# Mutating a nanobody against a glutaredoxin family protein

The target is a glutaredoxin family protein from Mycobacteriales.

Target sequence: MFPFRTSRSRKAPQAHASPGSSPDQPSGGHAVTLLTRASCGSCARVLEQIRPVVDGAGATLEVVDVESPSAFPGAAAEFGDRVPVVLVDGAEFACWEVDNEDLAAALGAAK

Starting nanobody, numbered sequentially rather than by an antibody scheme: QVQLVESGGGLVQAGGSLRLSCTASGRTLSDYNVAWFRQAPGKEREFLATVSPRRGRTYYMDSVKGRFTISRDKGKNTVYLQMDSLKPEDTAVYYCTAVRLGPRVEQYWGQGTQVTVSS

Predicted complex (target, then binder):
């Protein structure tokens, strides 16, 4: 029997198998993740669409294939029908299409 | 909860047109990303087109761009897929899906409507 620090139980330490999470970044340093899968015909187009906005904002961009062995557990089940999915700082920002003006605004705001 | 009902499918000759409807009950679709998918027998479900919430921006796969048009009718709480210049390769079950992003993502699917394009 072990007490937890918060009023709610933490989930079991299921592996957040996402490597390379940066804890802090310089001003304007959001983290953008594009979730993809091999059968996704629009994923490459969305990647090229958002790349200039992400680069221009000084944000990082990671592309994750949800069916890859290195993807976090359950990624294909959670996101596979919605790819391409854009996450900003781990939160789902858009699926299927992205408005570049909205993305730029989100990446210009402080974390 | 949101229920989605597709309609407007049927048999049409190649070169013809159909308009599919995706009508929601429960909540307004204007807060949702709405997309059309299709699935032919033995194939994976294929994304076709989407319309964004509020601003109504659209995106199309190249295979349907110029032939298919997605649009909203807010007064009828309905999203349409106008399908022109139909080909036998467009034969499939067509599904709509609606997604609202937020602290919990909501996603709903319709039951599908059959489109058959004869040569």
């Amino acid at each position: 029997m072990f007490p937890f620090r918060t009023s709610r139980s933490r989930k079991a330490p299921q592996a957040h198998a996402s490597p390379g999470s940066s804890p802090d970044q310089p001003s304007g340093g959001h983290a953008v993740t594009l979730l993809t899968r091999a059968s996704c015909g629009s994923c490459a187009r969305v990647l090229e669409q958002i790349r200039p906005v992400v680069d221009g904002a000084g944000a990082t961009l990671e592309v994750v294939d949800v069916e890859s062995p290195s993807a976090f557990p359950g990624a294909a089940a959670e996101f596979g029908d919605r790819v391409p999915v854009v996450l900003v700082d781990g939160a789902e920002f858009a699926c299927w299409e992205v408005d570049n003006e909205d993305l730029a605004a989100a990446l210009g705001a402080a974390k | 909860q949101v229920q989605l009902v597709e309609s407007g499918g049927g048999l049409v000759q190649a070169g013809g047109s159909l308009r599919l409807s995706c009508t929601a009950s429960g909540r307004t679709l204007s807060d949702y990303n709405v997309a059309w998918f299709r699935q032919a027998p033995g194939k994976e479900r294929e994304f076709l087109a989407t319309v964004s919430p509020r601003r109504g921006r659209t995106y199309y796969m190249d295979s349907v761009k110029g032939r298919f048009t997605i649009s909203r009718d807010k007064g009828k709480n309905t999203v349409y897929l106008q399908m022109d210049s139909l080909k036998p390769e467009d034969t499939a079950v067509y599904y709509c899906t609606a997604v609202r992003l937020g602290p919990r993502v909501e996603q709903y699917w319709g039951q599908g409507t059959q489109v058959t394009v004869s040569s």

All structures and binding changes here are computed, not measured in the lab.

## Trial 1: Ala35→Lys, Thr50→Leu, Tyr59→Trp

The Ala35→Lys, Thr50→Leu, Tyr59→Trp variant is a weaker predicted binder than the template, meaning the best design so far. Binder Ala35 and Thr50 lie against target Trp96, while binder Tyr59 hydrogen-bonds to target Arg45. The variant cannot be placed reliably, but all three side chains grow, so crowding is plausible.

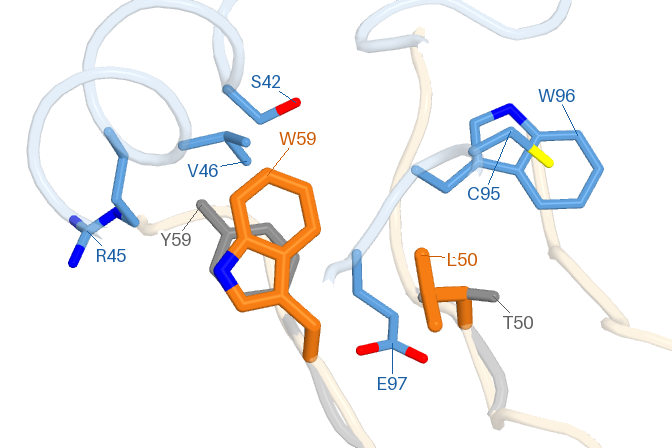
Tyr59→Trp and Thr50→Leu overlaid on the earlier pose, with old side chains gray, new ones orange, and target residues, including Arg45 and Trp96, blue. Only one of the repeated predictions is pictured each time, with dashes for its possible hydrogen bonds; the description keeps to bonds found in a majority of the models.

## Trial 2: Arg55→Thr

Judged against the template, Arg55→Thr diminishes predicted binding. Arg55, in the binder's CDR2 loop, forms salt bridges with target Asp99 and Asp102. The new pose is uncertain, but short, neutral threonine cannot make such bridges, suggesting that this acidic patch favors a long, positive partner.

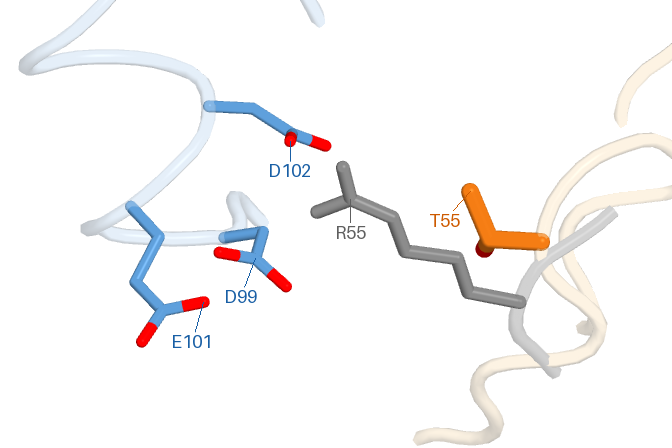
Arg55→Thr beside target Asp99, Glu101 and Asp102.

## Trial 3: Asp31→Gly, Val105→Tyr, Gln107→Glu

With Asp31→Gly, Val105→Tyr and Gln107→Glu, predicted binding weakens. In the binder's CDR3, Gln107 hydrogen-bonds to target Arg82 and Val105 grazes it; Asp31 in CDR1 has no stable contact. Glutamate might seem suited to arginine, but without a dependable pose the loss remains unexplained.

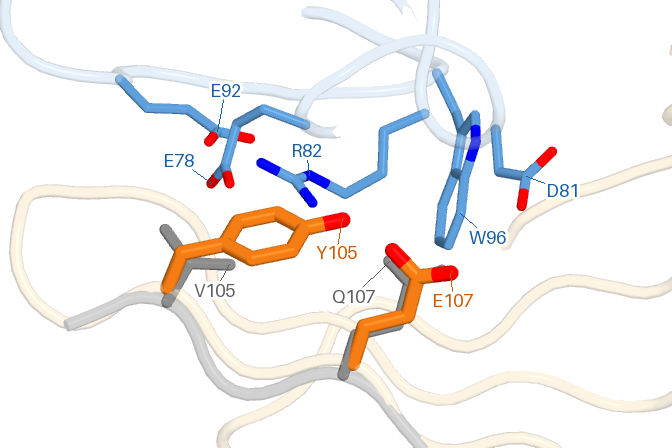
Val105→Tyr and Gln107→Glu overlaid on the earlier pose, near target Arg82 and Glu92.

## Trial 4: Tyr108→Arg

After Tyr108→Arg, predicted affinity roughly matches the template's. Neither side chain at this CDR3 position steadily touches the target, which probably explains the indifference. The mutation is not kept.

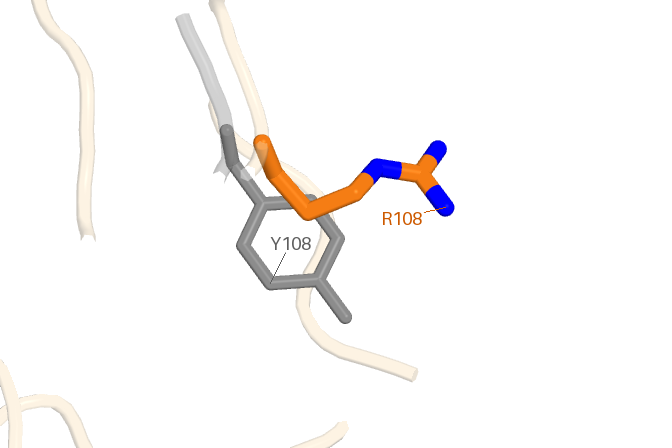
Tyr108→Arg, with no target residue close enough to draw.

## Trial 5: Val34→Asn, Ser52→Tyr, Arg57→Tyr

The binder receives Val34→Asn, Ser52→Tyr and Arg57→Tyr, and predicted binding declines. Binder Val34 and Ser52 only brush the target, whereas Arg57 forms a salt bridge with target Asp99. No clear pose emerges; added bulk, lost charge or a disturbed nanobody core could each contribute.

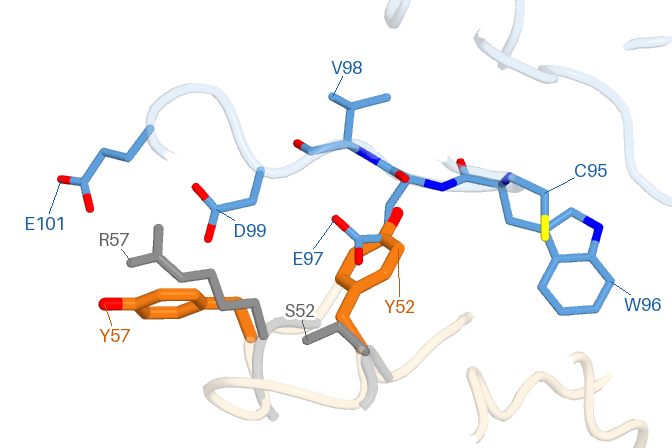
Arg57→Tyr and Ser52→Tyr overlaid on the earlier pose, near target Glu97 and Asp99.

## Trial 6: Leu101→Glu

For Leu101→Glu, the predicted change in binding is negligible. Binder Leu101 rests on the target strand at Glu92, Phe93 and Ala94. In a shifted pose, glutamate keeps those contacts and hydrogen-bonds to the backbone of target Cys95, but sits near the like-charged Glu92. These effects may cancel, and the template keeps leucine.

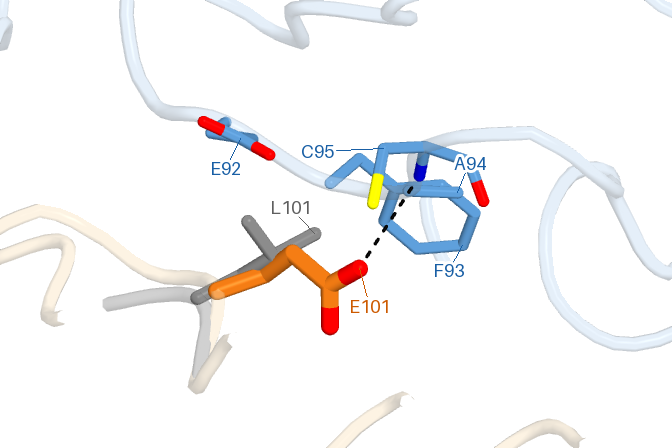
Leu101→Glu along target Glu92 to Cys95, with the old binder overlaid on the new pose.

## Trial 7: Ser52→Asn, Arg55→His, Thr97→Asn

The Ser52→Asn, Arg55→His, Thr97→Asn variant is predicted to bind more weakly than the template. Its placement is unresolved. Mostly neutral histidine is unlikely to replace arginine's bridges to target Asp99 and Asp102, and asparagine may fit target Trp96 less well than binder Thr97 does.

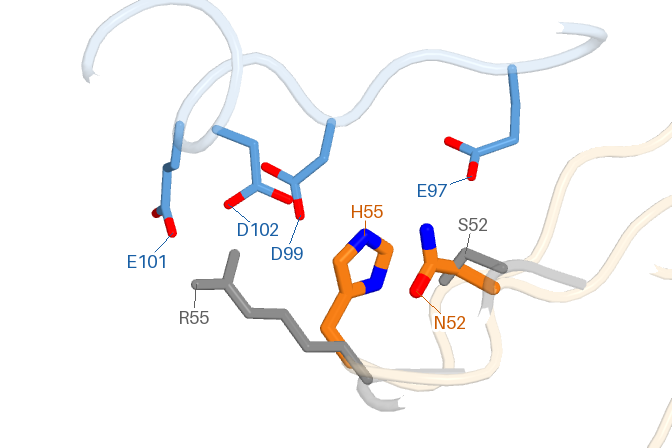
Arg55→His and Ser52→Asn overlaid on the earlier pose, near target Glu97, Asp99 and Asp102.

## Trial 8: Gln107→Asp

Compared with the template, Gln107→Asp greatly improves predicted binding. Glutamine offers target Arg82 a hydrogen bond; aspartate offers a salt bridge. The pose shifts, and binder Asp107 also pairs with Arg8 and Arg10 in the target's N-terminal segment and hydrogen-bonds to the Arg8 backbone.

Charge complementarity is the likely reason. Glutamate brings the same charge in trial 3 without a gain, so either its extra length or its companion mutations may interfere. The Asp107 variant becomes the template.

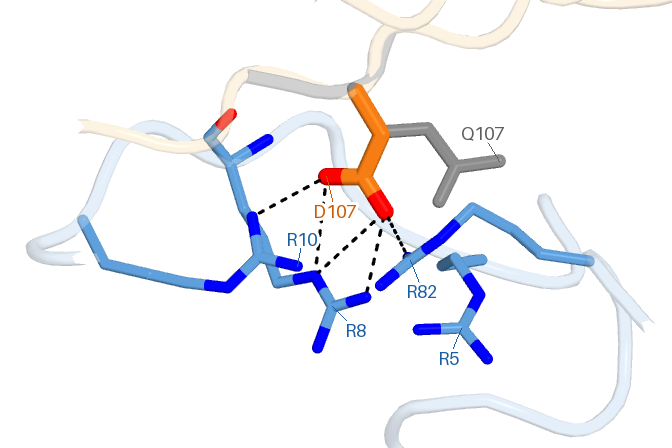
Gln107→Asp among target Arg5, Arg8, Arg10 and Arg82, with the old binder overlaid on the new pose.

## Trial 9: Tyr108→Arg

With Tyr108→Arg on this template, predicted binding weakens sharply. Binder Tyr108 now leans on target Ser7, and the variant has no trustworthy pose. Arginine may be unwelcome beside the newly engaged basic segment. Compare trial 4: a mutation's effect depends on its background.

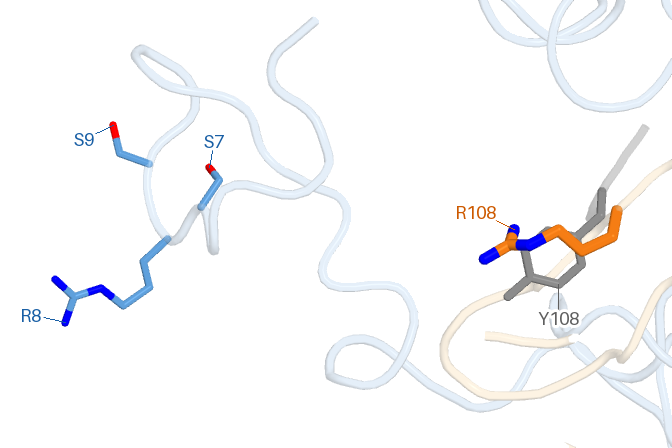
Tyr108→Arg beside target Ser7, Arg8 and Ser9.

## Trial 10: Arg57→Leu, Tyr59→Ser, Leu101→Phe

After Arg57→Leu, Tyr59→Ser and Leu101→Phe, the binder gains predicted affinity. Binder Leu101 reaches target Glu92 and Ala94, whereas phenylalanine covers the whole stretch from Glu92 to Cys95. Binder Leu57 trades a salt bridge for packing against target Asp99, and Ser59 gives up most of tyrosine's contact.

A broad ring plausibly suits the target strand, although no mutation can be credited alone. All three enter the template.

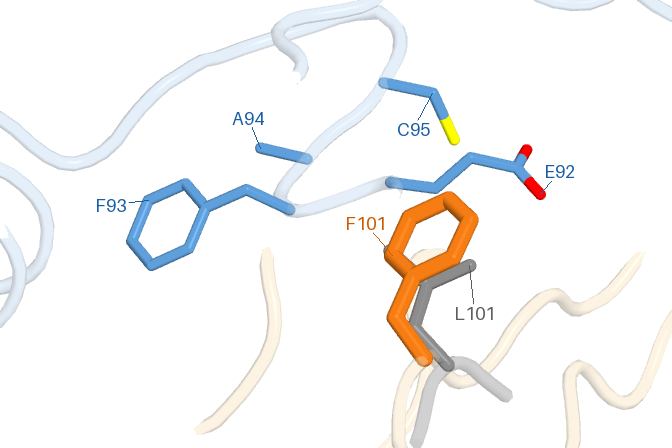
Leu101→Phe along target Glu92, Phe93, Ala94 and Cys95.

## Trial 11: Thr50→Tyr, Arg54→His, Arg104→Ser

The mutations are Thr50→Tyr, Arg54→His and Arg104→Ser, and the predicted outcome is a steep decline in binding. Binder Tyr50 keeps contact with target Trp96 and adds Glu97. However, binder position 54 loses its salt bridge to target Asp102, and position 104 loses its hydrogen bonds to target Ser9. These polar losses may outweigh the added packing.

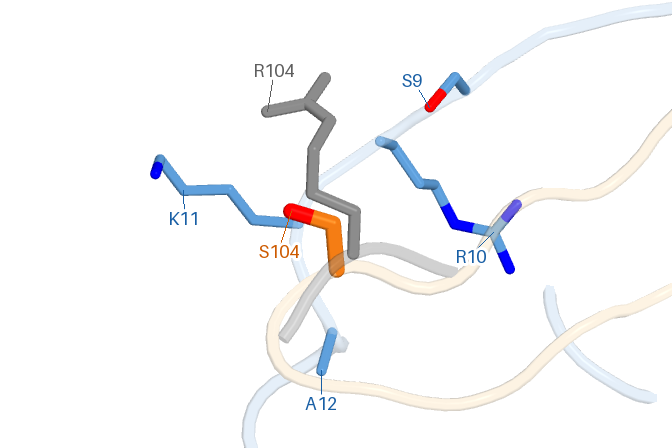
Arg104→Ser beside target Ser9, Arg10 and Lys11.

## Trial 12: Ala35→Val, Arg54→Gly, Glu106→Asp

For Ala35→Val, Arg54→Gly and Glu106→Asp, the computed change in binding is a large decrease. The pose is uncertain. Valine may crowd target Trp96 where alanine fits, and glycine cannot preserve the bridge to target Asp102. Binder Glu106 has little contact to lose.

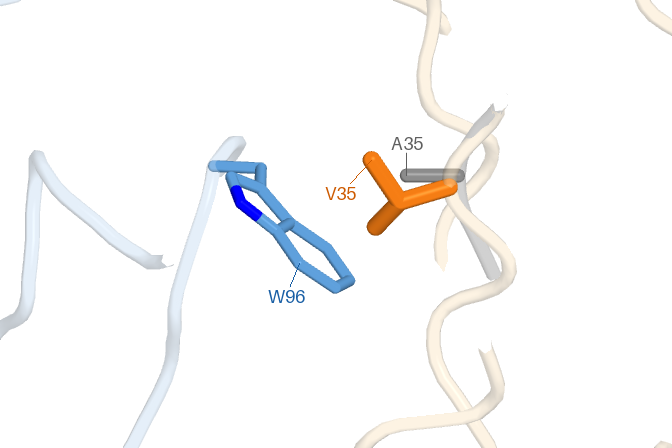
Ala35→Val overlaid on the earlier pose, beside target Trp96.

## Trial 13: Ser59→His, Val105→Gln, Asp107→Thr

The Ser59→His, Val105→Gln, Asp107→Thr variant is a far weaker predicted binder than the template. Binder Asp107 pairs with target Arg5 and Arg82, binder Val105 lies against target Arg10 and Ala12, and binder Ser59 is peripheral. Losing the negative charge is a reasonable suspect, though no reliable pose confirms it.

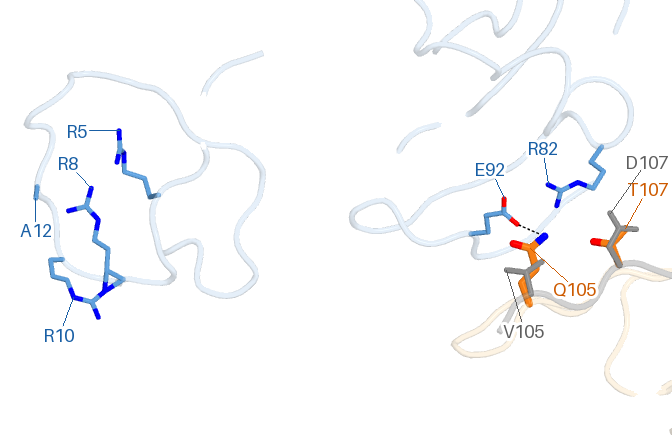
Val105→Gln and Asp107→Thr near target Arg5, Arg8, Arg10 and Arg82.

## Trial 14: Tyr32→Phe, Asn33→Gln, Tyr108→Arg

Relative to the template, Tyr32→Phe, Asn33→Gln and Tyr108→Arg improve modelled binding. In the binder's CDR1, position 32 still has no stable contact, and Gln33 keeps target Trp96 but releases Cys95. Binder Arg108 leaves target Ser7, and backbone hydrogen bonds to target Arg10 and Ala12 disappear.

These contacts do not explain the gain, nor why arginine is tolerated here after trial 9. All three mutations are carried forward.

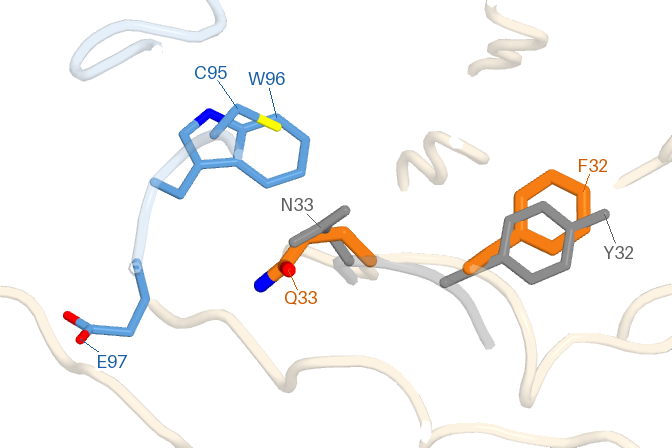
Asn33→Gln and Tyr32→Phe near target Cys95, Trp96 and Glu97.

## Trial 15: Leu57→Arg, Phe101→Leu, Val105→Arg

With Leu57→Arg, Phe101→Leu and Val105→Arg, predicted binding weakens greatly. Binder Arg57 only skims target Asp99, and binder Leu101 misses target Cys95. The new Arg105 bridges to target Glu92 but also approaches target Arg82, which loses its bridge to binder Asp107. One charge pair may thus come at another's expense.

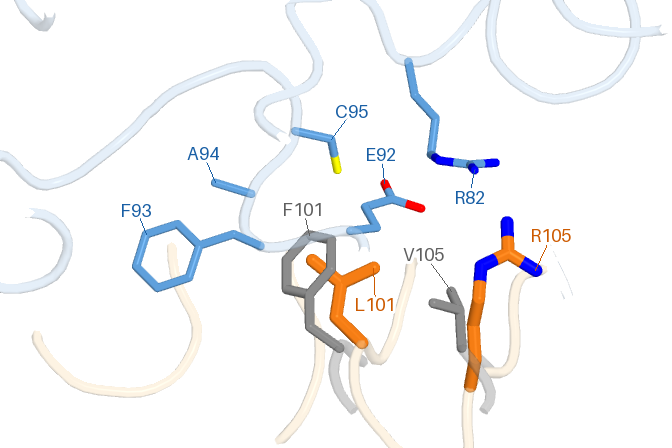
Phe101→Leu and Val105→Arg near target Arg82 and Glu92 to Cys95.

## Trial 16: Arg55→Asp, Phe101→Asn, Asp107→Asn

After Arg55→Asp, Phe101→Asn and Asp107→Asn, a large loss of affinity is predicted. Binder position 55 exchanges bridges to target Asp99, Glu101 and Asp102 for a like charge beside Asp99. Neutral Asn107 scarcely reaches target Arg82, while binder Asn101 hydrogen-bonds to target Glu92 but loses Cys95. The spoiled charge matches probably outweigh the new hydrogen bonding.

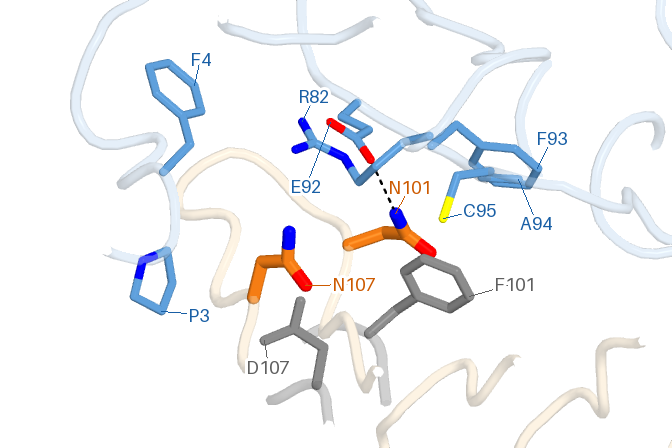
Phe101→Asn and Asp107→Asn near target Arg82 and Glu92 to Cys95.

## Trial 17: Thr50→Trp, Arg55→Lys, Phe101→Lys

The binder takes on Thr50→Trp, Arg55→Lys and Phe101→Lys, and computed binding falls steeply. With no settled pose, explanations are tentative. Tryptophan may crowd target Trp96, binder Lys55 keeps the charge but lacks arginine's broad hydrogen-bonding group, and Lys101 offers the target strand no ring.

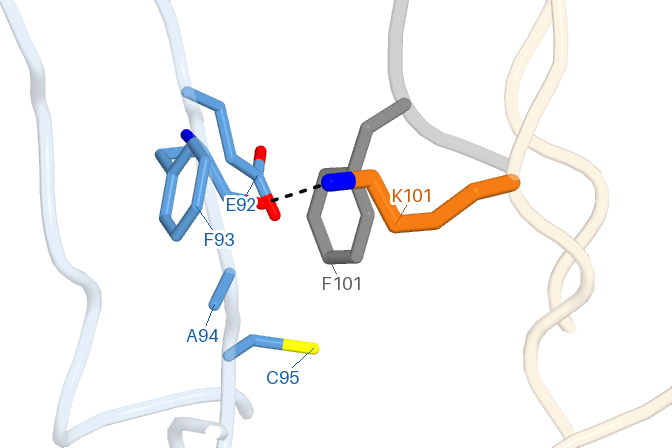
Phe101→Lys along target Glu92 to Cys95.

## Trial 18: Ala35→Ile, Val105→His, Asp107→Tyr

For Ala35→Ile, Val105→His and Asp107→Tyr, the prediction is a large decrease in binding. The original residues meet target Trp96, Glu92 and Arg82, respectively. The variant's placement is unclear, but every replacement is bulkier and tyrosine cannot keep the salt bridge, so both fit and charge may suffer.

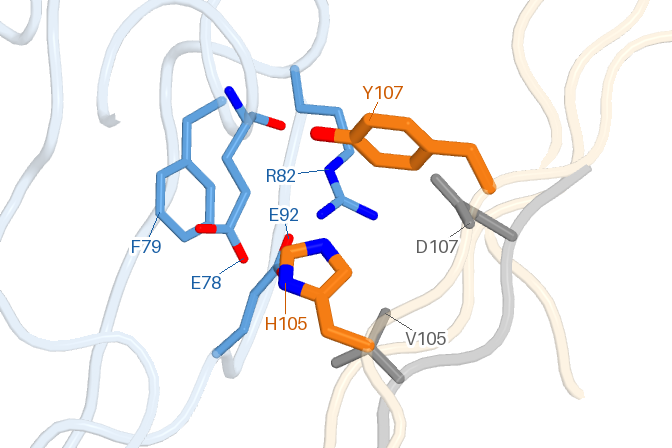
Asp107→Tyr and Val105→His overlaid on the earlier pose, near target Arg82 and Glu92.

## Trial 19: Arg54→Phe, Val99→Ala, Phe101→Leu

The Arg54→Phe, Val99→Ala, Phe101→Leu variant is expected to bind far more weakly than the template. Binder position 54 loses its bridge to target Asp102. In CDR3, Ala99 keeps target Trp96 but loses Cys95, and Leu101 touches only target Ala94. Thinner packing and the missing charge may both contribute.

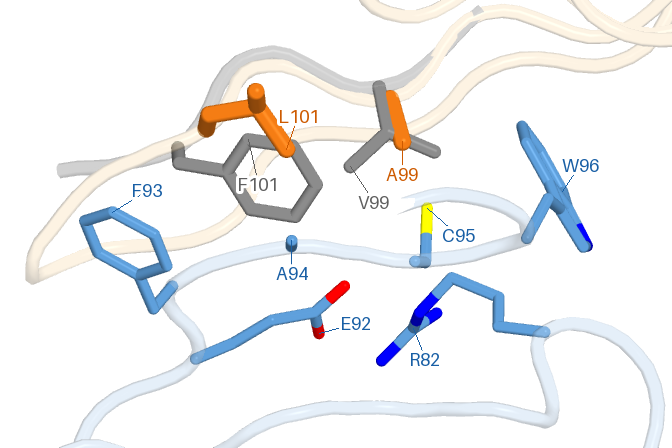
Phe101→Leu and Val99→Ala along target Glu92 to Trp96.

## The final design

The best design is the template from trial 14, with a confidently modelled interface and far better predicted binding than the start. It carries Tyr32→Phe, Asn33→Gln, Arg57→Leu, Tyr59→Ser, Leu101→Phe, Gln107→Asp and Tyr108→Arg.

Final sequence: QVQLVESGGGLVQAGGSLRLSCTASGRTLSDFQVAWFRQAPGKEREFLATVSPRRGLTSYMDSVKGRFTISRDKGKNTVYLQMDSLKPEDTAVYYCTAVRFGPRVEDRWGQGTQVTVSS

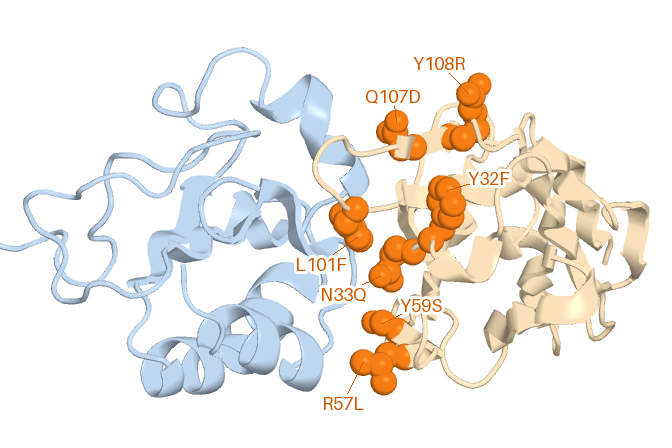
The final complex, with the target pale blue, the binder pale orange and side chains that differ from the start as orange spheres.

## What this target wants from a binder

The predictions favor a close fit around target Trp96, supplied by binder Gln33, Ala35, Phe37, Phe47, Thr50, Thr97 and Val99. Every variant enlarging position 35 or 50 fares worse, though always alongside other mutations. Next door, binder Phe101 covers the target strand from Glu92 to Cys95; an aromatic ring appears favored there, but is never tested alone.

They also favor matched charges on either side. The clearest evidence, from single mutations, supports aspartate at binder position 107, facing target Arg82, and arginine at 55, facing target Asp99, Glu101 and Asp102. Binder Arg54 and framework Arg45 add bridges to target Asp102 and Asp81, respectively. Contacts with the target's N-terminal segment come and go, making them a less dependable anchor.

The predictions argue against crowding target Trp96, shrinking binder positions 99 and 101 together, removing the charges at binder positions 54, 55 or 107, and placing a positive side chain beside target Arg82.